Target, the chemotaxis protein CheW from Thiopseudomonas alkaliphila: MANTSTQFSKQPFQQLLELAALCQTHSSYLPAQRDAAHSWSGVGFRLGSHRYVVPFDEVSEVLYELSYTMIPRVKSWIKGVANVRGRLLPIIDLNALLDAPFTTPSKVRRVIVIEHDDIFAGFLVDEVYGMQHFLIASYQEIADTVSTKAQPYIHGAFVNEHTWQVFSLEQLIQSPDFFAVIA

Starting minibinder, 69 residues: PRTPAEIYEEWFREMEEDFTPEDARRARELIEALRDPGLSPGRALNKQFELGYLLAQADERRAARERRR

Modelled complex:
Amino acid sequence: MANTSTQFSKQPFQQLLELAALCQTHSSYLPAQRDAAHSWSGVGFRLGSHRYVVPFDEVSEVLYELSYTMIPRVKSWIKGVANVRGRLLPIIDLNALLDAPFTTPSKVRRVIVIEHDDIFAGFLVDEVYGMQHFLIASYQEIADTVSTKAQPYIHGAFVNEHTWQVFSLEQLIQSPDFFAVIA
Amino acid sequence: PRTPAEIYEEWFREMEEDFTPEDARRARELIEALRDPGLSPGRALNKQFELGYLLAQADERRAARERRR
């Protein structure tokens, strides 16, 4: 079990995958088992017709029913704030932010709570698929089927039965437009 | 260009009479914290949302007062 926490900073995602694979190969177990265990895990979700995945260690929980307080004078992709066990959680509509019309009734939509690197925010999505596992070798850097608004936040994709766009919440929160909360 | 602290301070001044004393103190603390150049983007985001919440409460108090006219 390798710890790659020191590699979560600004390094390119592919370098992070390579480091994760190296940490797995330092296992003291048999080489054949080591080679077969080169994998990456994330939480899968859907926005419109596209499937995405976010690194597992960035997600603290998924919320199903959430009551939130609307905030006036904010960008349209800000739904409001919720009180979750005494902490105020910003609620951000990823469909609206990325110009991906949602196809799921609002009561069925889910909130992915991100708690990573001083980020504490909830992201409203169409559907959550839970934990997804991919071979690192299946990673591809080109993600060519998402909206123009989403493309800057996609590292690449893992491909199995479906194409899973790897979403970078770090790149999203570094965007100047993301921090211009007031409309 | 206007900073988040400047934007929220202007909004706070517009709504100030609709804040409780406690909420006003907290809003001023948050606005001042947003002026810190060492504040991480994530912490700044969360402080902006807390400010927005306090402003929403003030907006509701204003709306309730207007309904009683």
């Amino acid at each position: 079990m390798a710890n790659t926490s020191t590699q979560f900073s600004k390094q390119p995602f592919q370098q992070l995958l390579e480091l994760a694979a190296l940490c797995q190969t330092h296992s003291s177990y048999l080489p054949a088992q080591r080679d077969a265990a080169h994998s990456w895990s994330g939480v899968g979700f859907r926005l419109g017709s596209h499937r995405y995945v976010v690194p597992f260690d960035e997600v603290s929980e998924v919320l199903y029913e959430l009551s939130y307080t609307m905030i006036p004078r904010v960008k349209s992709w800000i739904k409001g704030v919720a009180n979750v066990r005494g902490r105020l959680l910003p609620i951000i509509d990823l469909n609206a932010l990325l110009d991906a019309p949602f196809t799921t009734p609002s009561k069925v939509r889910r909130v992915i709570v991100i708690e990573h690197d001083d980020i504490f925010a909830g992201f409203l999505v169409d559907e959550v698929y839970g934990m997804q596992h991919f071979l690192i070798a299946s990673y591809q850097e080109i993600a060519d089927t998402v909206s123009t608004k989403a493309q800057p936040y996609i590292h690449g994709a893992f491909v199995n039965e479906h194409t899973w766009q790897v979403f970078s919440l770090e790149q999203l929160i570094q965007s100047p437009d993301f921090f211009a909360v007031i409309a | 260009p206007r900073t988040p602290a400047e934007i929220y301070e202007e909004w706070f001044r517009e709504m100030e009479e609709d804040f409780t004393p406690e909420d006003a103190r907290r809003a001023r603390e948050l606005i001042e914290a947003l002026r810190d150049p060492g504040l991480s983007p994530g912490r700044a985001l969360n402080k902006q949302f807390e400010l927005g919440y306090l402003l929403a409460q003030a907006d509701e108090r204003r709306a309730a007062r207007e309904r009683r006219r």

The site on CheW was largely hydrophobic. From the binder's third helix, F49 lay against target I71, I78, V81 and P90, Y53 against T69, V81 and L88, and L45 against F178. The first helix reached target P72, R73 and I182, while salt bridges joined binder E14 to target R73 and binder R43 to target D118. Below, residues numbered 69 or higher always belong to the target, and the rest to the binder.

All structures and outcomes here were computed, so experiments might show something different. Each design was built on, and compared with, the best so far, the incumbent.

The binder was first modified through I7F and G42M, and its predicted affinity held steady. F7 kept target I182 and added R73, while M42 settled against D118 and I119, which glycine had only grazed. The R43 salt bridge was lost, possibly cancelling those gains, and the starting design stayed.

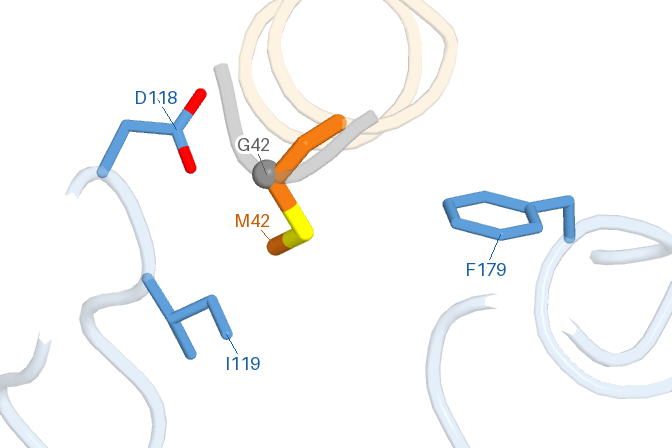
G42M near target D118, I119 and F179, with the old residue gray, the new orange and the target's residues blue. Dashes in these pictures mark polar contacts in a single prediction; only those that persist from model to model count as bonds in the text.

In silico, the W11I and D59E variant's affinity improved over the incumbent. In the first helix, I11 gave up tryptophan's contacts with target P72 and I182, kept R73 and added A183. In the third, the longer E59 reached P72 more fully and formed a salt bridge with R73. Either substitution could have been responsible, and both were carried forward.

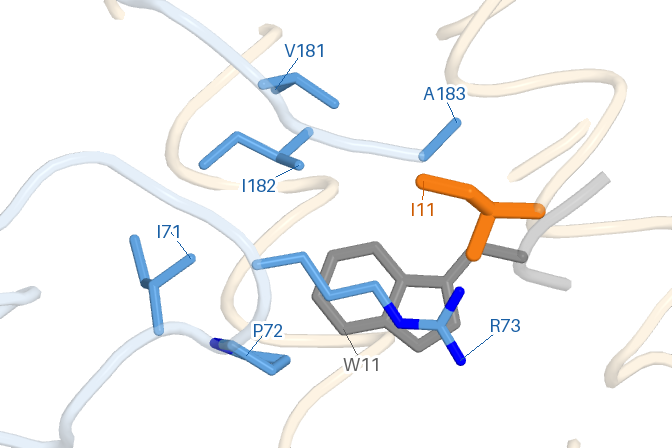
W11I beside target P72, R73, I182 and A183.

Once G42A was made, the modelled interaction was undermined. Alanine rested on target D118 and I119, while binder S40 stopped packing against D118. Simple crowding was an unconvincing explanation, since the larger methionine had been tolerated alongside I7F.

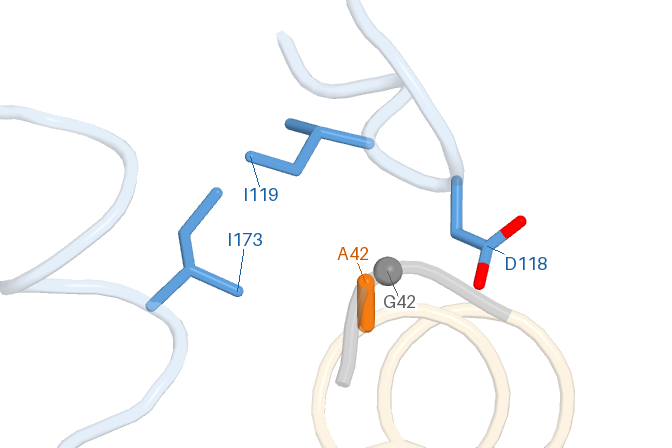
G42A with target D118, I119 and I173.

The predicted outcome of E14F with Q48E was a large loss. F14 forfeited the salt bridge to target R73 and found no steady replacement. Position 48, in the third helix, moved from F179 to V181, bringing a charge to a nonpolar surface. Both changes plausibly hurt.

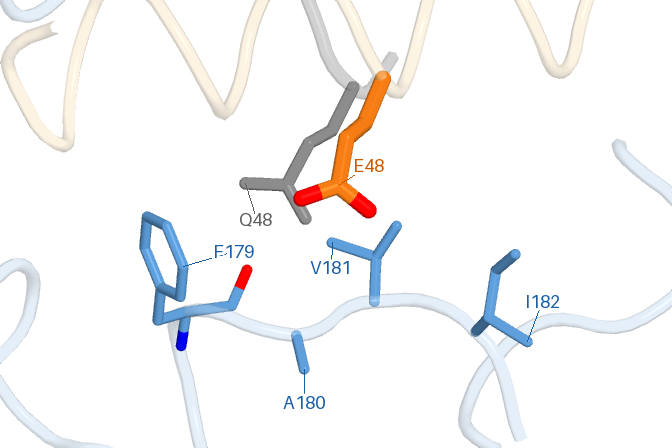
Q48E alongside target F179 through I182.

With L55I and A56G in the third helix, computed affinity fell. I55 still met target P72, whereas G56 lost alanine's faint touches on T69 and M70. Glycine and beta-branched isoleucine suit helices less well than the residues they replaced, which may have mattered.

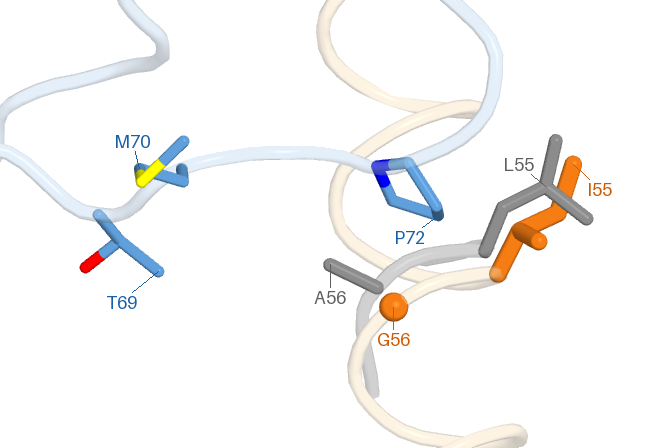
A56G and L55I facing target T69, M70 and P72.

The R2A and I7F variant's predicted affinity declined relative to the incumbent. Loop residue 2 lost its glancing contact with target A183, and F7 traded V181 and A183 for I182. These small shifts did not clearly explain the decline.

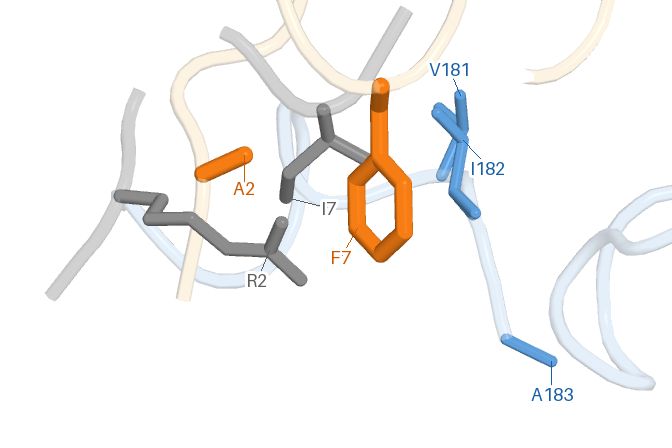
I7F and R2A near target V181, I182 and A183.

Once N46M was made in the third helix, the modelled interaction was strengthened. Asparagine had hydrogen-bonded to the backbone of target F120, whereas methionine nestled against P90, I119 and F120. A flexible, nonpolar chain apparently suited these hydrophobic strand residues well enough to outweigh the lost bond. M46 joined the incumbent.

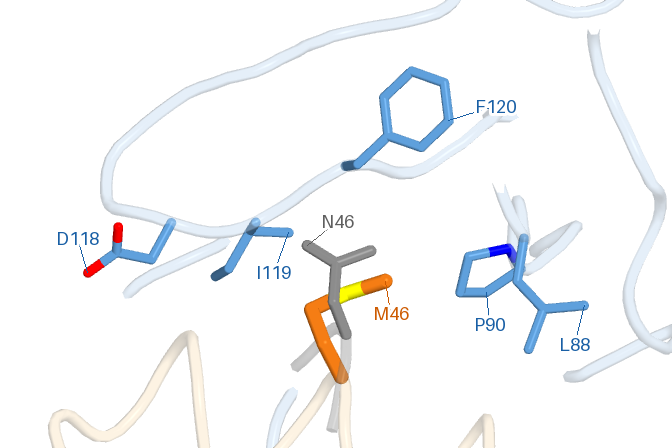
N46M among target L88, P90, I119 and F120.

For P41F with Y53L, the computed result was a steep loss of engagement. F41, early in the third helix, added target Q174 and F178 to proline's contact with F179. L53 kept T69 and V81 but lost L88, and binder L45 came away from I119, F179 and V181. The new packing may have come at the expense of the old.

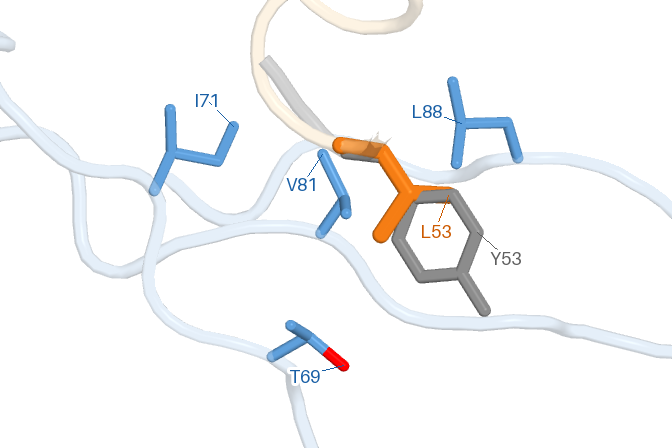
Y53L with target T69, I71, V81 and L88.

The binder was next altered through L55F and E59A, and its expected affinity fell sharply. F55 sat on target P72 as leucine had, while A59 no longer reached it. Glutamate's salt bridge was already absent from the incumbent's model, so lost packing or added bulk seemed the likelier cause.

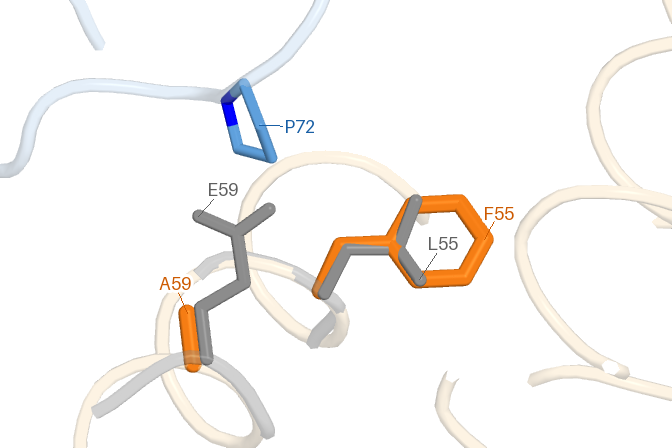
L55F and E59A beside target P72.

In silico, the I7V and Y53Q variant's affinity was on par with the incumbent, which was retained. V7 still met target I182. Q53 kept only V81, and binder E50 also let go of L88, suggesting that tyrosine's broader footprint was dispensable in this setting.

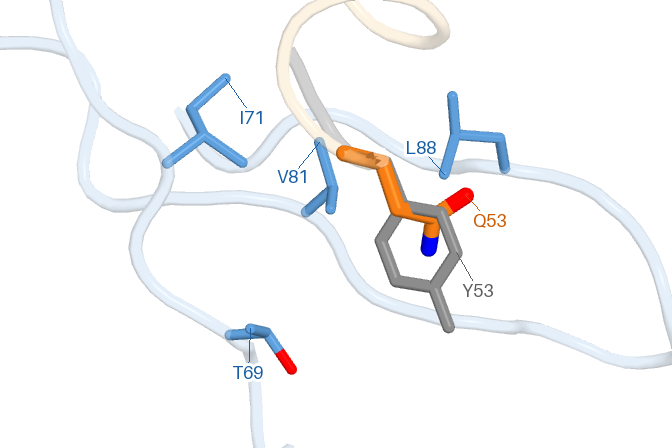
Y53Q with target T69, I71, V81 and L88.

Once M46Y and E50W were made, the predicted interaction was badly undermined. Y46 kept target P90 but left I119 and F120 for L88, hydrogen-bonding to its backbone. W50 lay on L88 as glutamate had. Two bulky rings a helical turn apart may have crowded this patch.

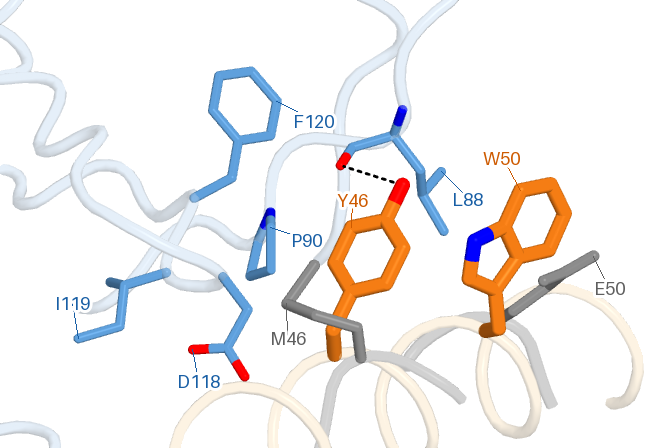
M46Y and E50W near target L88, P90, I119 and F120.

The outcome of S40L with Q48L for modelled engagement was an improvement. Loop residue 40 gave up its hydrogen bond to target D118, while L48 settled onto I182, which glutamine had only brushed. Binder Y8 also gained a hydrogen bond to the P72 backbone. The nonpolar match at 48 was a plausible cause, though not isolated, and both substitutions were kept.

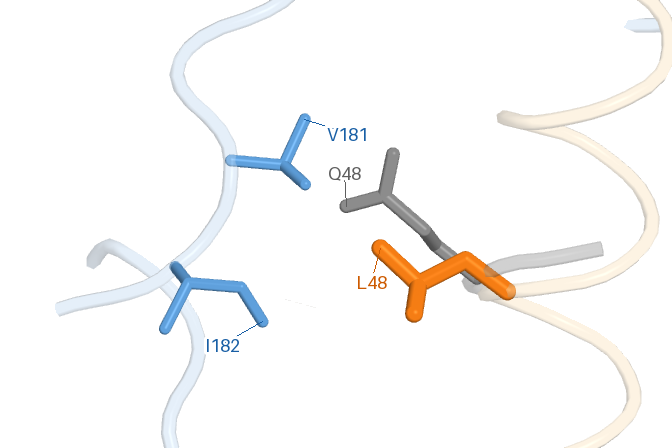
Q48L next to target V181 and I182.

With M46L and Y53Q, predicted affinity dropped steeply. M46 had covered target P90, I119 and F120, and Y53 had covered T69, V81 and L88, but the variant could not be placed reliably. The earlier tolerance of Y53Q cast suspicion on the branched leucine, although the background had since changed.

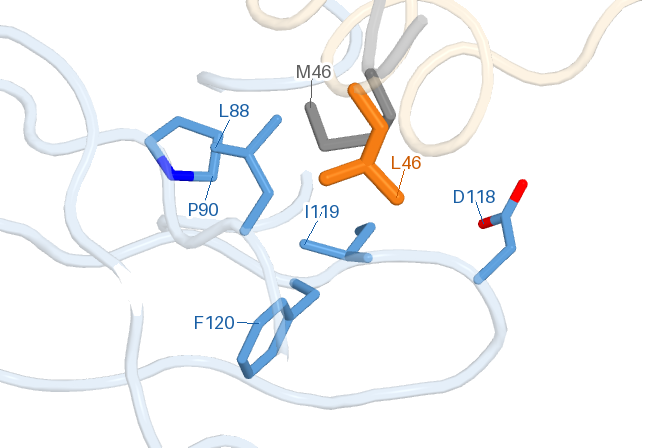
M46L with target L88, P90, I119 and F120.

The L48K variant's computed affinity sank far below the incumbent's. Lysine lost target I182 and merely skimmed F179 and V181, while binder Y8 lost its hold on P72. This lone substitution suggested that a charge was unwelcome beside the target's hydrophobic tail, consistent with the design containing Q48E.

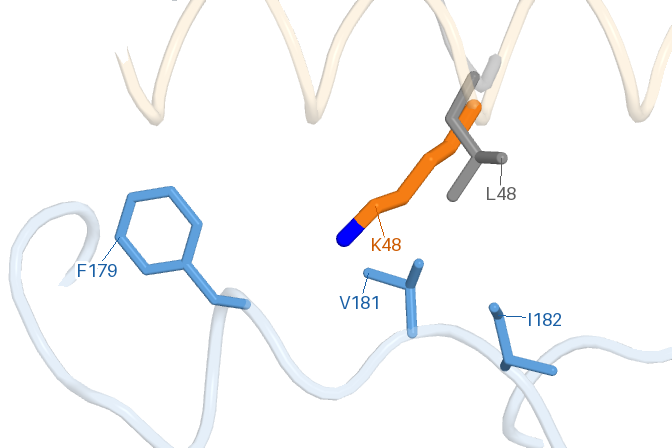
L48K near target F179, V181 and I182.

Once Y8V and M46V were made, the modelled interaction was severely weakened. No trustworthy binding geometry emerged, leaving the new contacts unknown. Valine was presumably too short to replace tyrosine at target P72 and I182, or methionine on the strands, or both.

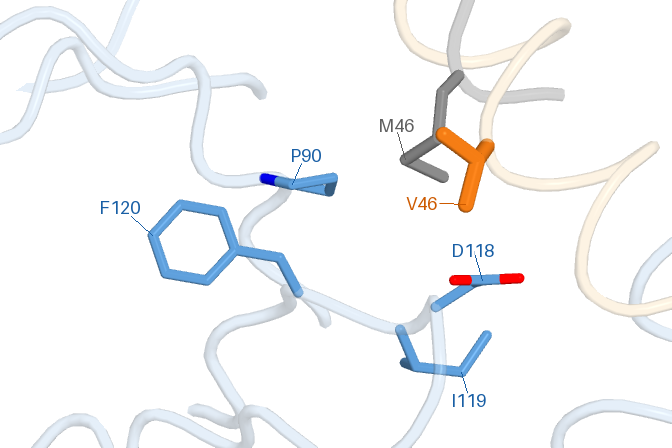
M46V with target P90, D118, I119 and F120.

The predicted result of P4I with Y8R, both in the first helix, was a heavy loss. Both original residues had leaned on target I182, and Y8 had also bonded to P72. The variant's placement was uncertain, so repulsion between R8 and target R73 remained only a guess.

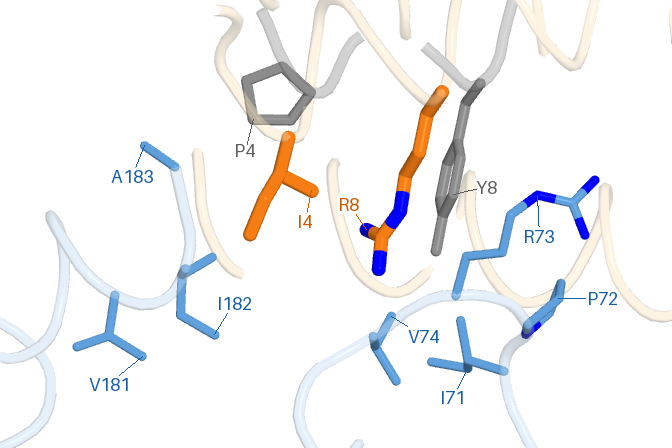
Y8R and P4I with target P72, R73 and I182.

The binder was modified through A56E and Q57H, and its computed affinity plunged. A56 had been tucked against target I71, with Q57 just grazing T69. No dependable arrangement was found, but a larger, charged residue may have fitted poorly against I71.

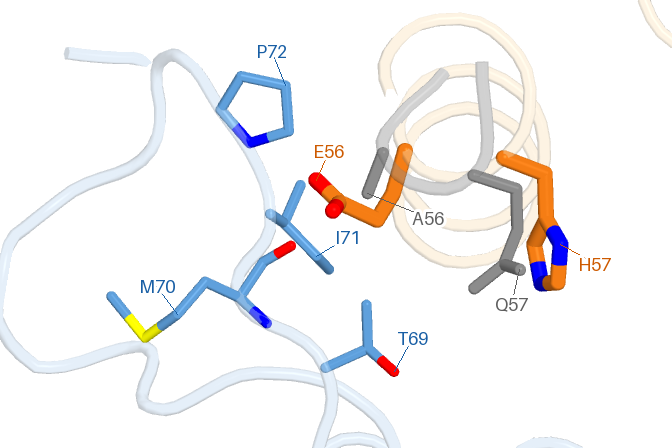
A56E and Q57H alongside target T69 through P72.

The best design overall carried W11I, S40L, N46M, Q48L and D59E, and was predicted to bind far better than the start, with a confidently modelled interface: PRTPAEIYEEIFREMEEDFTPEDARRARELIEALRDPGLLPGRALMKLFELGYLLAQAEERRAARERRR

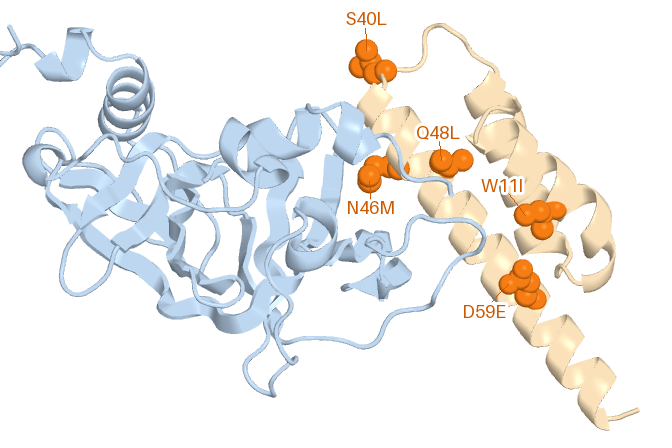
The final complex, with the target pale blue, the binder pale orange and the substituted side chains as orange spheres.

The predictions favored a hydrophobic face on the binder's third helix: F49 on target I71, I78, V81 and P90, L45 on F178, F179 and V181, flexible methionine at 46 on P90, I119 and F120, and leucine at 48 on I182. Positions 46 and 48 had the cleanest support, from single substitutions. Around that core, the preferred design kept Y8 bonded to the P72 backbone, R43 paired with D118, and a small A56 against I71. Positions 7 and 53 tolerated valine and glutamine together.

The predictions disfavored lysine at 48 and alanine at 42. With less certainty, because the substitutions came in pairs, they also argued against glutamate at 48 or 56, branched or aromatic residues at 46, and giving up Y8, E14, L55 or E59.